The target is a type II toxin-antitoxin system RelE/ParE family toxin from an unclassified Campylobacter.

Target sequence, possibly one domain of the protein: MRKITYNSRFESEILGIVEFIARRDGFARAEKLYNEIYAKIAKIPYMPFAYRLDPMANDKNTRDLIYKGFVVPFYISSDKIEILGIYKANLWSGGQNYDMP

Starting nanobody, numbered sequentially along the chain: EVKLVESGGGLVQPGGSLRLSCAASGSISFIGSMGWYRQTPGKQRDLVADITSSGNTNYGDSVKGRFTISRDNTKNTVYLQMNSLKPEDTAVYYCYGLVLRLGGYWGQGTQVTVSS

The two are predicted to dock like this:
């Protein structure tokens, strides 16, 4: 199975999301979401090509994990899965800005 | 193992000051938000203050203007400067912190008593 690596962009972005949720909804809910996202990421290597193609990448090896409105793009190489970032999907058409929960 | 250890609690007269410290120990490189909650017997823990990894602060309404939170990222330590203390500030003060990839942690608490 391919090994998971985390881009520093992802680490920065997940911290920002979790800190925002902690202020809005409390520390316990933020911790729960944090743990759930990492658990979903851990499952990617089982069937990495089953995830949707990233619509912003012109690349068949860049895929998205989608969970609770968050999008986690990742890149599939021969021996690794690189987690590229995380953002909240913007439900408004035409908008491309991050939408914090 | 990661541990959060509070210090600086104690007995102080009304109008006095205390400074709480909370140091994270263990093999950790990065901590996200850190902060303080307080609890009186029979009540829920209430937010006192928190500070993000980037230094953004947030305060509970009852402590704004009197308490100041700060952090030293090189020591993985958060501080709470408590000025103009009142009897209603009497509580057990709990430190918390989010540690990257490891999750959230609470300290054991430190008693603050404001009484003449």
């Amino acid at each position: 199975m391919r090994k998971i690596t985390y881009n520093s962009r992802f680490e920065s972005e997940i911290l920002g999301i979790v800190e925002f949720i902690a202020r809005r909804d409390g520390f316990a809910r933020a911790e729960k979401l944090y743990n759930e996202i990492y658990a979903k990421i851990a499952k990617i290597p089982y069937m990495p090509f089953a995830y949707r193609l990233d619509p912003m990448a012109n690349d068949k090896n860049t895929r998205d994990l989608i969970y609770k409105g968050f999008v986690v793009p990742f890149y599939i190489s021969s021996d690794k899965i690189e987690i590229l970032g995380i953002y909240k999907a913007n439900l408004w058409s035409g908008g491309q800005n991050y939408d914090m929960p | 193992e990661v541990k959060l250890v509070e210090s600086g609690g104690g007995l102080v007269q009304p109008g006095g000051s205390l400074r709480l410290s909370c140091a994270a120990s263990g093999s950790i490189s990065f901590i996200g938000s850190m902060g303080w909650y307080r609890q009186t017997p029979g009540k829920q823990r209430d937010l006192v203050a928190d500070i993000t990894s980037s230094g953004n602060t947030n305060y509970g309404d009852s402590v704004k203007g009197r308490f100041t939170i700060s952090r030293d990222n090189t020591k993985n330590t958060v501080y709470l400067q408590m000025n103009s203390l009142k009897p209603e500030d009497t509580a057990v003060y709990y430190c918390y912190g989010l540690v990257l990839r490891l999750g959230g942690y609470w300290g054991q608490g430190t008693q603050v008593t404001v009484s003449s």

Every structure and effect described here comes from computer prediction, not from measurement.

What happens with G97A, in the nanobody's CDR3? The mutation is expected to hurt. G97 only grazes the target's F27, and with alanine there the model finds no convincing way to dock the binder. So slight a contact explains little, though the loop may need glycine's flexibility or small size. The starting design remains the parent.

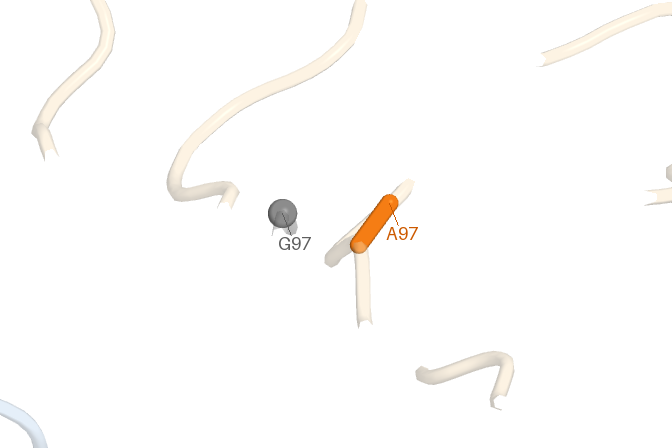
G97A, with no target residue near enough to draw; in the close-ups, the old side chain is gray, the new one orange and target residues blue. These views use one predicted model apiece and draw its polar contacts as dashes; the discussion ignores those that don't recur across predictions.

How does S53R, in CDR2, fare? It is expected to hurt binding. S53 hydrogen-bonds to the target's E19 through both backbone and side chain, while the arginine design has no dependable pose. A positive charge near a glutamate looks attractive, but arginine may be too long for this spot. The parent stays.

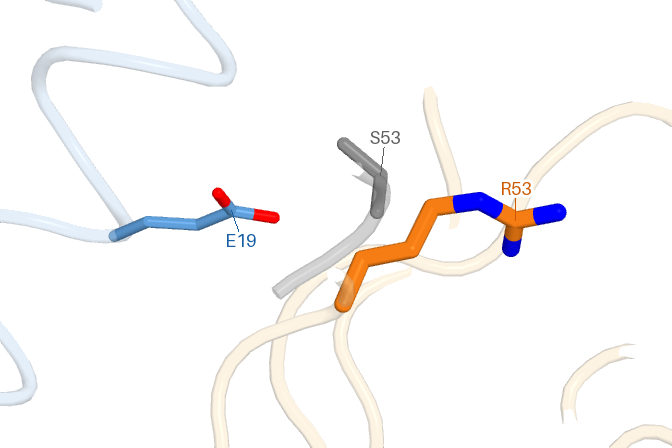
S53R beside the target's E19.

What does L98T do in CDR3? The prediction is that it hurts. L98 rests against V18 and F27, a hydrophobic patch on the target's helices, and the threonine design cannot be placed with confidence. A shorter, more polar side chain probably covers that patch poorly, and leucine is kept.

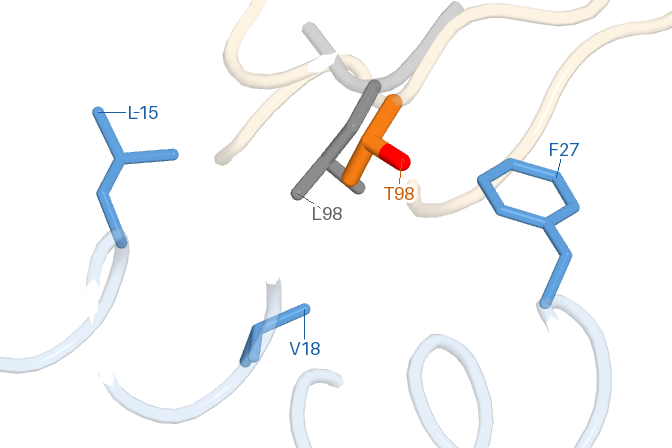
L98T laid onto the parent's pose, with the target's L15, V18 and F27.

And S33I, in CDR1? This one is expected to help, and it becomes the new parent. Isoleucine does what serine did, lying against the target's E19 and hydrogen-bonding to it through the backbone. The contacts alone don't explain the gain, but a larger nonpolar side chain may fill the space beside the glutamate's carbon stem better.

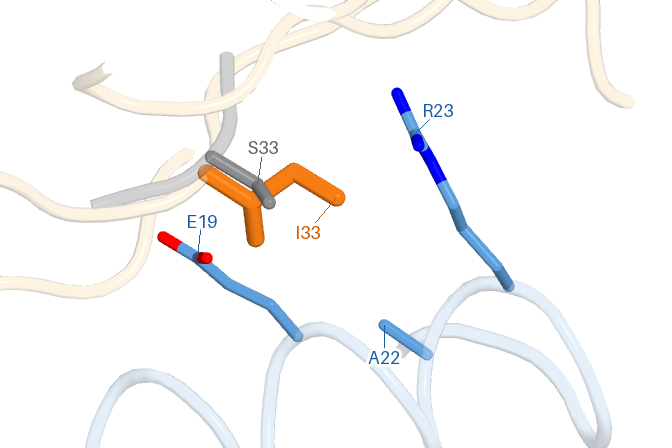
S33I with the target's E19, A22 and R23.

What comes of S53N on this parent? It is expected to help and is carried forward. By now S53 only brushes the target's E19, and asparagine makes no lasting contact with the target at all. Nearby, the binder's D50 gains packing against the target's R23. The benefit may therefore be indirect, coming from the way CDR2 settles.

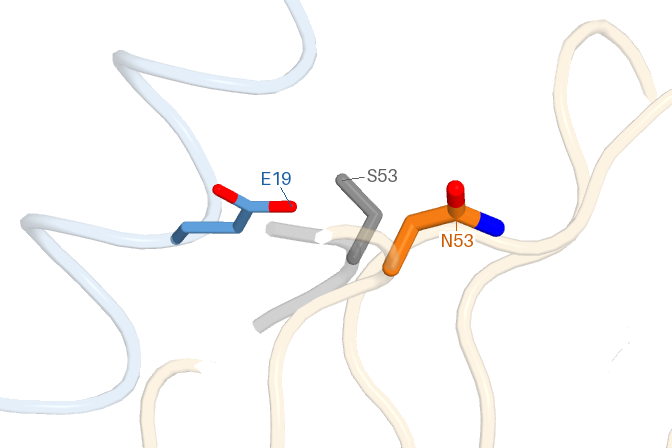
S53N and the target's E19.

What is the effect of G32L, in CDR1? It is expected to hurt badly, so glycine stays. G32 sits at the fringe of the target's L15 and E19, and the leucine design loses any reliable pose. There may be no room for a side chain, or the loop may need a backbone shape that glycine adopts most easily.

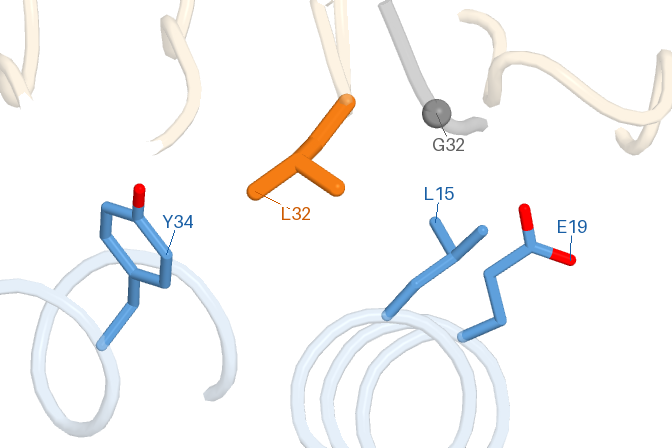
G32L near the target's L15, E19 and Y34.

How about D50E, in CDR2? Predicted binding suffers heavily, and the mutation is dropped. D50 packs against the target's R23 and forms a salt bridge with it, whereas the glutamate design yields no trustworthy complex. The charge is the same and the side chain just one carbon longer, which suggests that this pairing depends on exact reach.

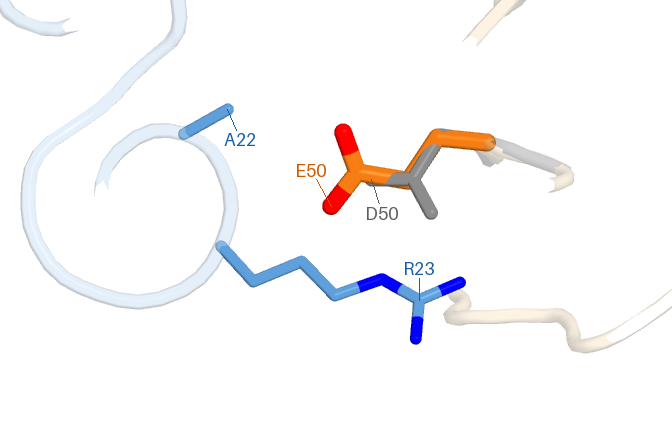
D50E laid onto the parent's pose, with the target's A22 and R23.

What if T52R in CDR2 and G97S in CDR3 come together? The pair is expected to hurt a great deal, and neither is kept. In the parent, T52 leans on the target's E19 and G97 skims F27; with both changed, the model cannot settle on a pose. The earlier G97A result makes serine a suspect, but this design cannot divide the blame.

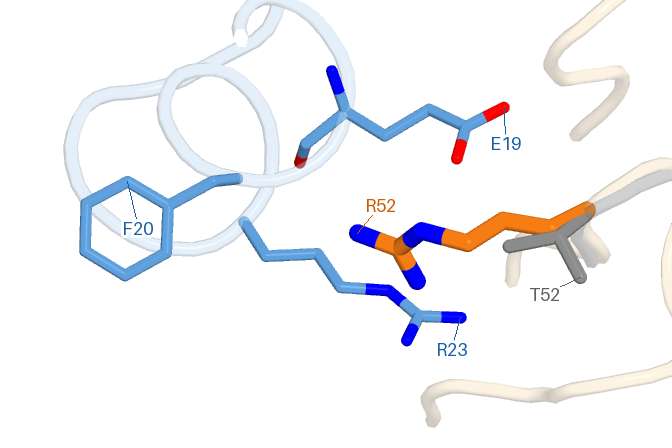
T52R from the double mutant, laid onto the parent's pose, with the target's E19, F20 and R23.

What does T52F do by itself? It is expected to hurt, and threonine stays. The ring extends this position's reach from the target's E19 to A22 and R23. The binder's S54 and N56 gain hydrogen bonds to E19, and its I33 shifts from E19 to F27. However, D50 loses both its packing and its salt bridge with R23, a loss that plausibly outweighs the new contacts.

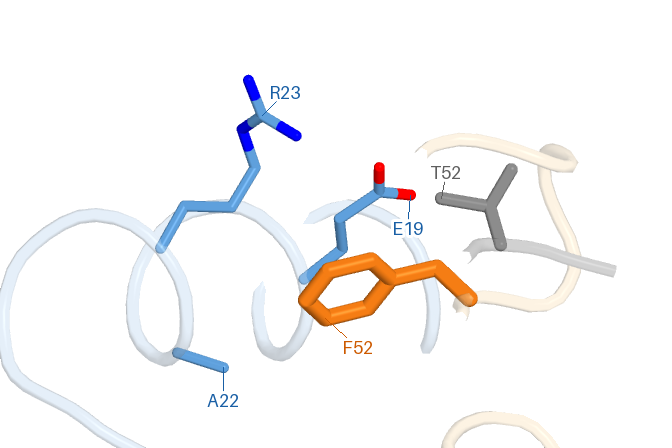
T52F with the target's E19, A22 and R23.

How does D50Y turn out? It is expected to hurt severely and is set aside. Aspartate's salt bridge and packing with the target's R23 give way to a design with no credible pose. Tyrosine can stack against arginine in other settings, but here it removes the negative charge and probably crowds the site.

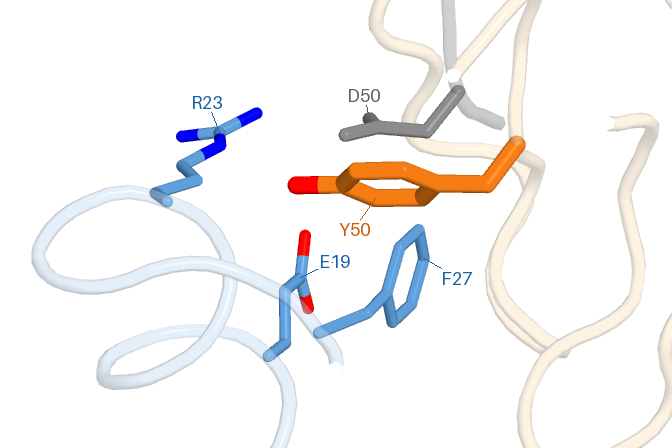
D50Y among the target's E19, R23 and F27.

And D50A, at the same position? This mutation is expected to hurt too, leaving the parent unchanged. The binder adopts a different pose, in which A50 has left the target's R23 and only just reaches L15 and E19. With longer, bulkier and smaller replacements all losing ground, aspartate's pairing with R23 appears to help fix the binder's orientation.

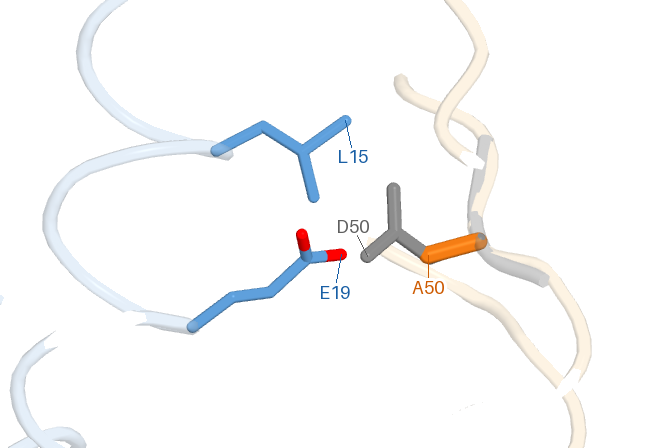
D50A with the target's L15 and E19, the parent laid onto the new pose.

What does G103Y bring to CDR3? It is expected to hurt sharply and is not kept. G103 makes glancing contact with the target's Y34 and N35, and the tyrosine design has no well-defined placement. As at binder positions 32 and 97, a glycine that hardly touches the target may still matter for loop shape or clearance.

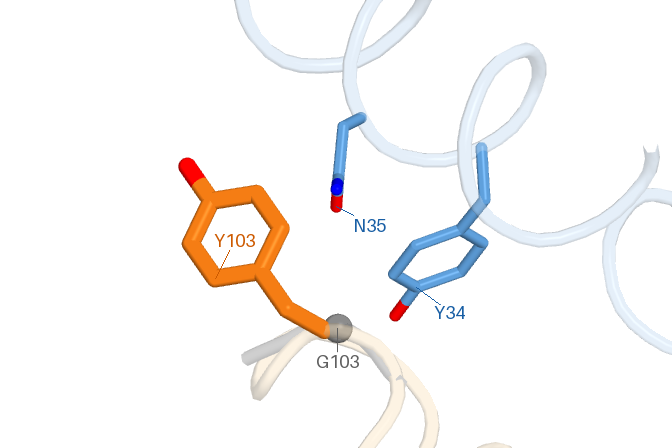
G103Y beside the target's Y34 and N35.

What about I33A, back in CDR1? The expected harm is large, so isoleucine stays. I33 lies against the target's E19, and trimming it to alanine leaves the model unsure where the binder goes. Together with the gain from S33I, this suggests that the position benefits from side-chain bulk, and that being nonpolar is not enough.

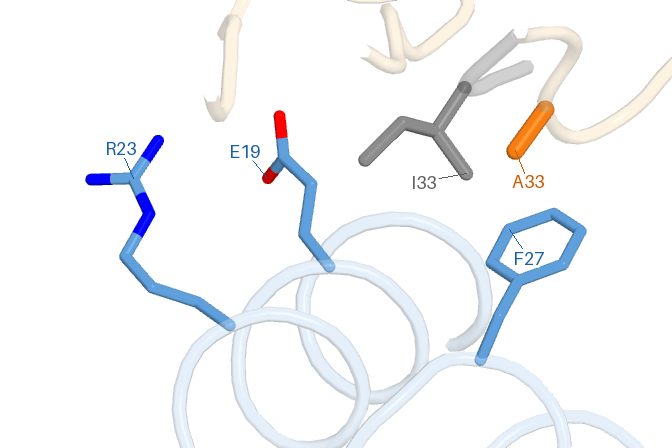
I33A with the target's E19, R23 and F27.

How does Y96F, at the base of CDR3, compare with the parent? It is expected to help, and this design takes over as parent. Both rings press against the target's F27, and after the change the binder's I33 reaches F27 as well. Removing the hydroxyl may let these nonpolar side chains close more snugly around the target's ring.

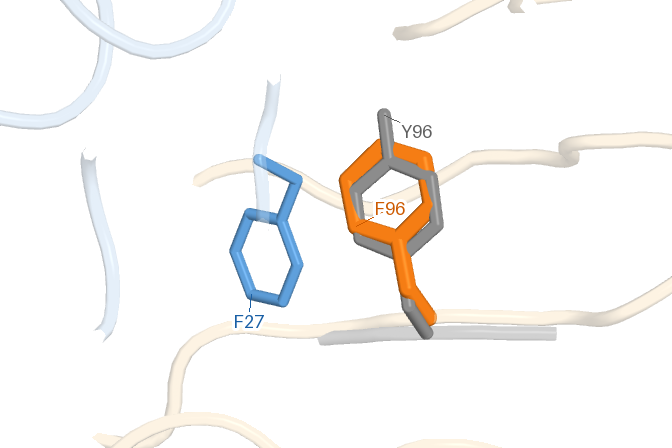
Y96F against the target's F27.

What changes with R101Y, further along CDR3? It is expected to make little difference, and the parent keeps arginine. R101 forms a salt bridge with the target's E11 and a backbone hydrogen bond to Y34. Tyrosine retains the backbone bond, replaces the salt bridge with a hydrogen bond and packs against Y6, E11 and Y38. The trade seems about even, so a positive charge looks optional here.

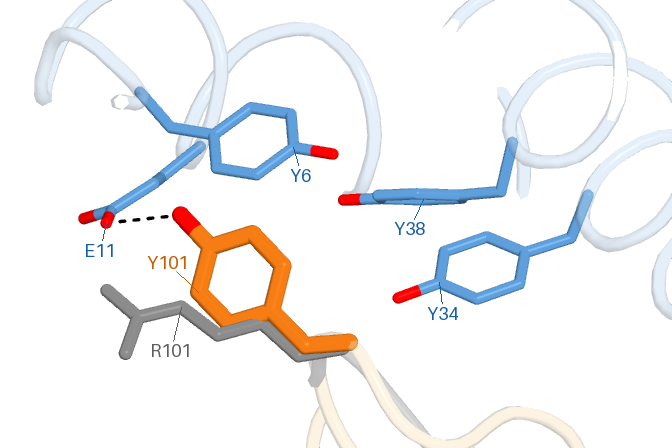
R101Y with the target's Y6, E11, Y34 and Y38.

What follows from N58W, in CDR2? It is expected to hurt greatly, and asparagine stays. The old and new side chains both lie against the target's R23, so the contacts leave the drop unexplained. One possibility is that the large ring fits awkwardly among the polar binder residues around that arginine.

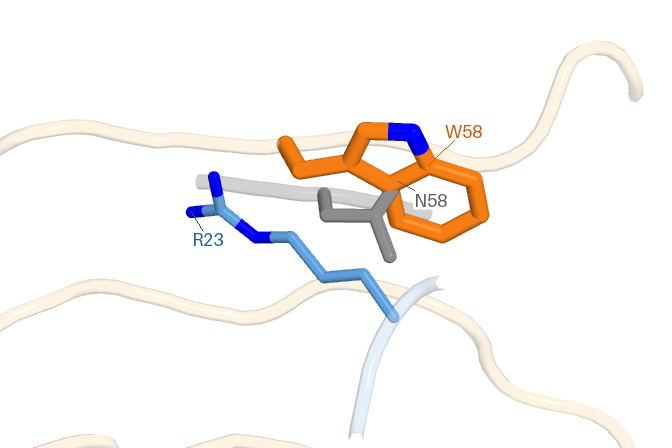
N58W next to the target's R23.

What happens when L98F and R101Y are combined in CDR3? Together they are expected to help, and both are kept. F98 holds leucine's contacts with the target's V18, F27 and Y34 and adds L15. Y101 again trades the E11 salt bridge for a hydrogen bond and keeps the backbone bond to Y34, this time packing against Y6, F10 and E11. Since R101Y alone changed little on the same parent, fuller coverage of the hydrophobic patch by F98 is the likelier cause, though the two may work together.

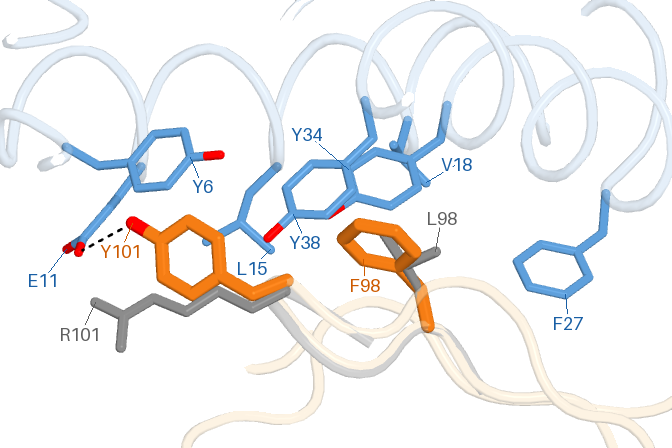
L98F and R101Y with the target's Y6, E11, L15, V18, F27, Y34 and Y38.

That design is the best overall. It carries S33I, S53N, Y96F, L98F and R101Y, its interface is modelled with confidence, and its predicted binding is far better than the starting nanobody's.

Final sequence: EVKLVESGGGLVQPGGSLRLSCAASGSISFIGIMGWYRQTPGKQRDLVADITNSGNTNYGDSVKGRFTISRDNTKNTVYLQMNSLKPEDTAVYYCFGFVLYLGGYWGQGTQVTVSS

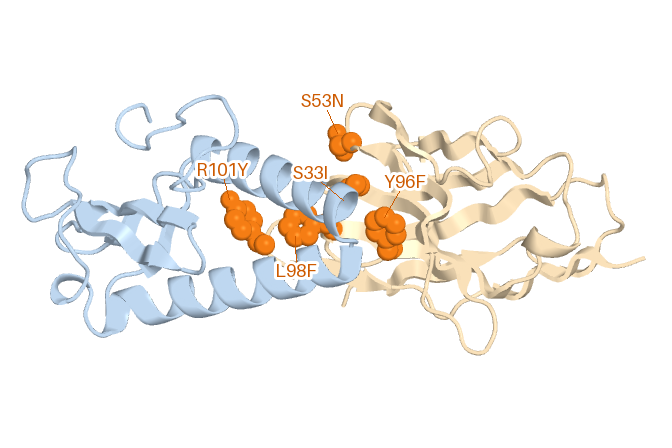
The whole final complex, with the target pale blue, the binder pale orange and the side chains that differ from the start as orange spheres.

The predictions favor a binder that covers the target's hydrophobic patch of L15, V18, F27 and Y34 with large nonpolar side chains. On the binder, that means phenylalanine at 96 and 98 and isoleucine at 33, which bridges the target's E19 and F27. The binder's F30, Y37, L100 and W106 complete this surface, although they were never varied.

At the target's R23, the predictions favor a precise polar fit: aspartate at binder position 50 for the salt bridge, with N56 hydrogen-bonding and N58 packing alongside. Next to the target's E19, modest side chains do best, with threonine at 52 and asparagine at 53. Near the target's E11, binder position 101 accepts arginine or tyrosine, both able to bond to the glutamate while the backbone engages Y34.

The changes to avoid, by these predictions, are replacing the binder's D50, shrinking its side chains at 33 or 98, adding bulk at 52 or 58, putting arginine at 53, and giving side chains to the glycines at 32, 97 and 103.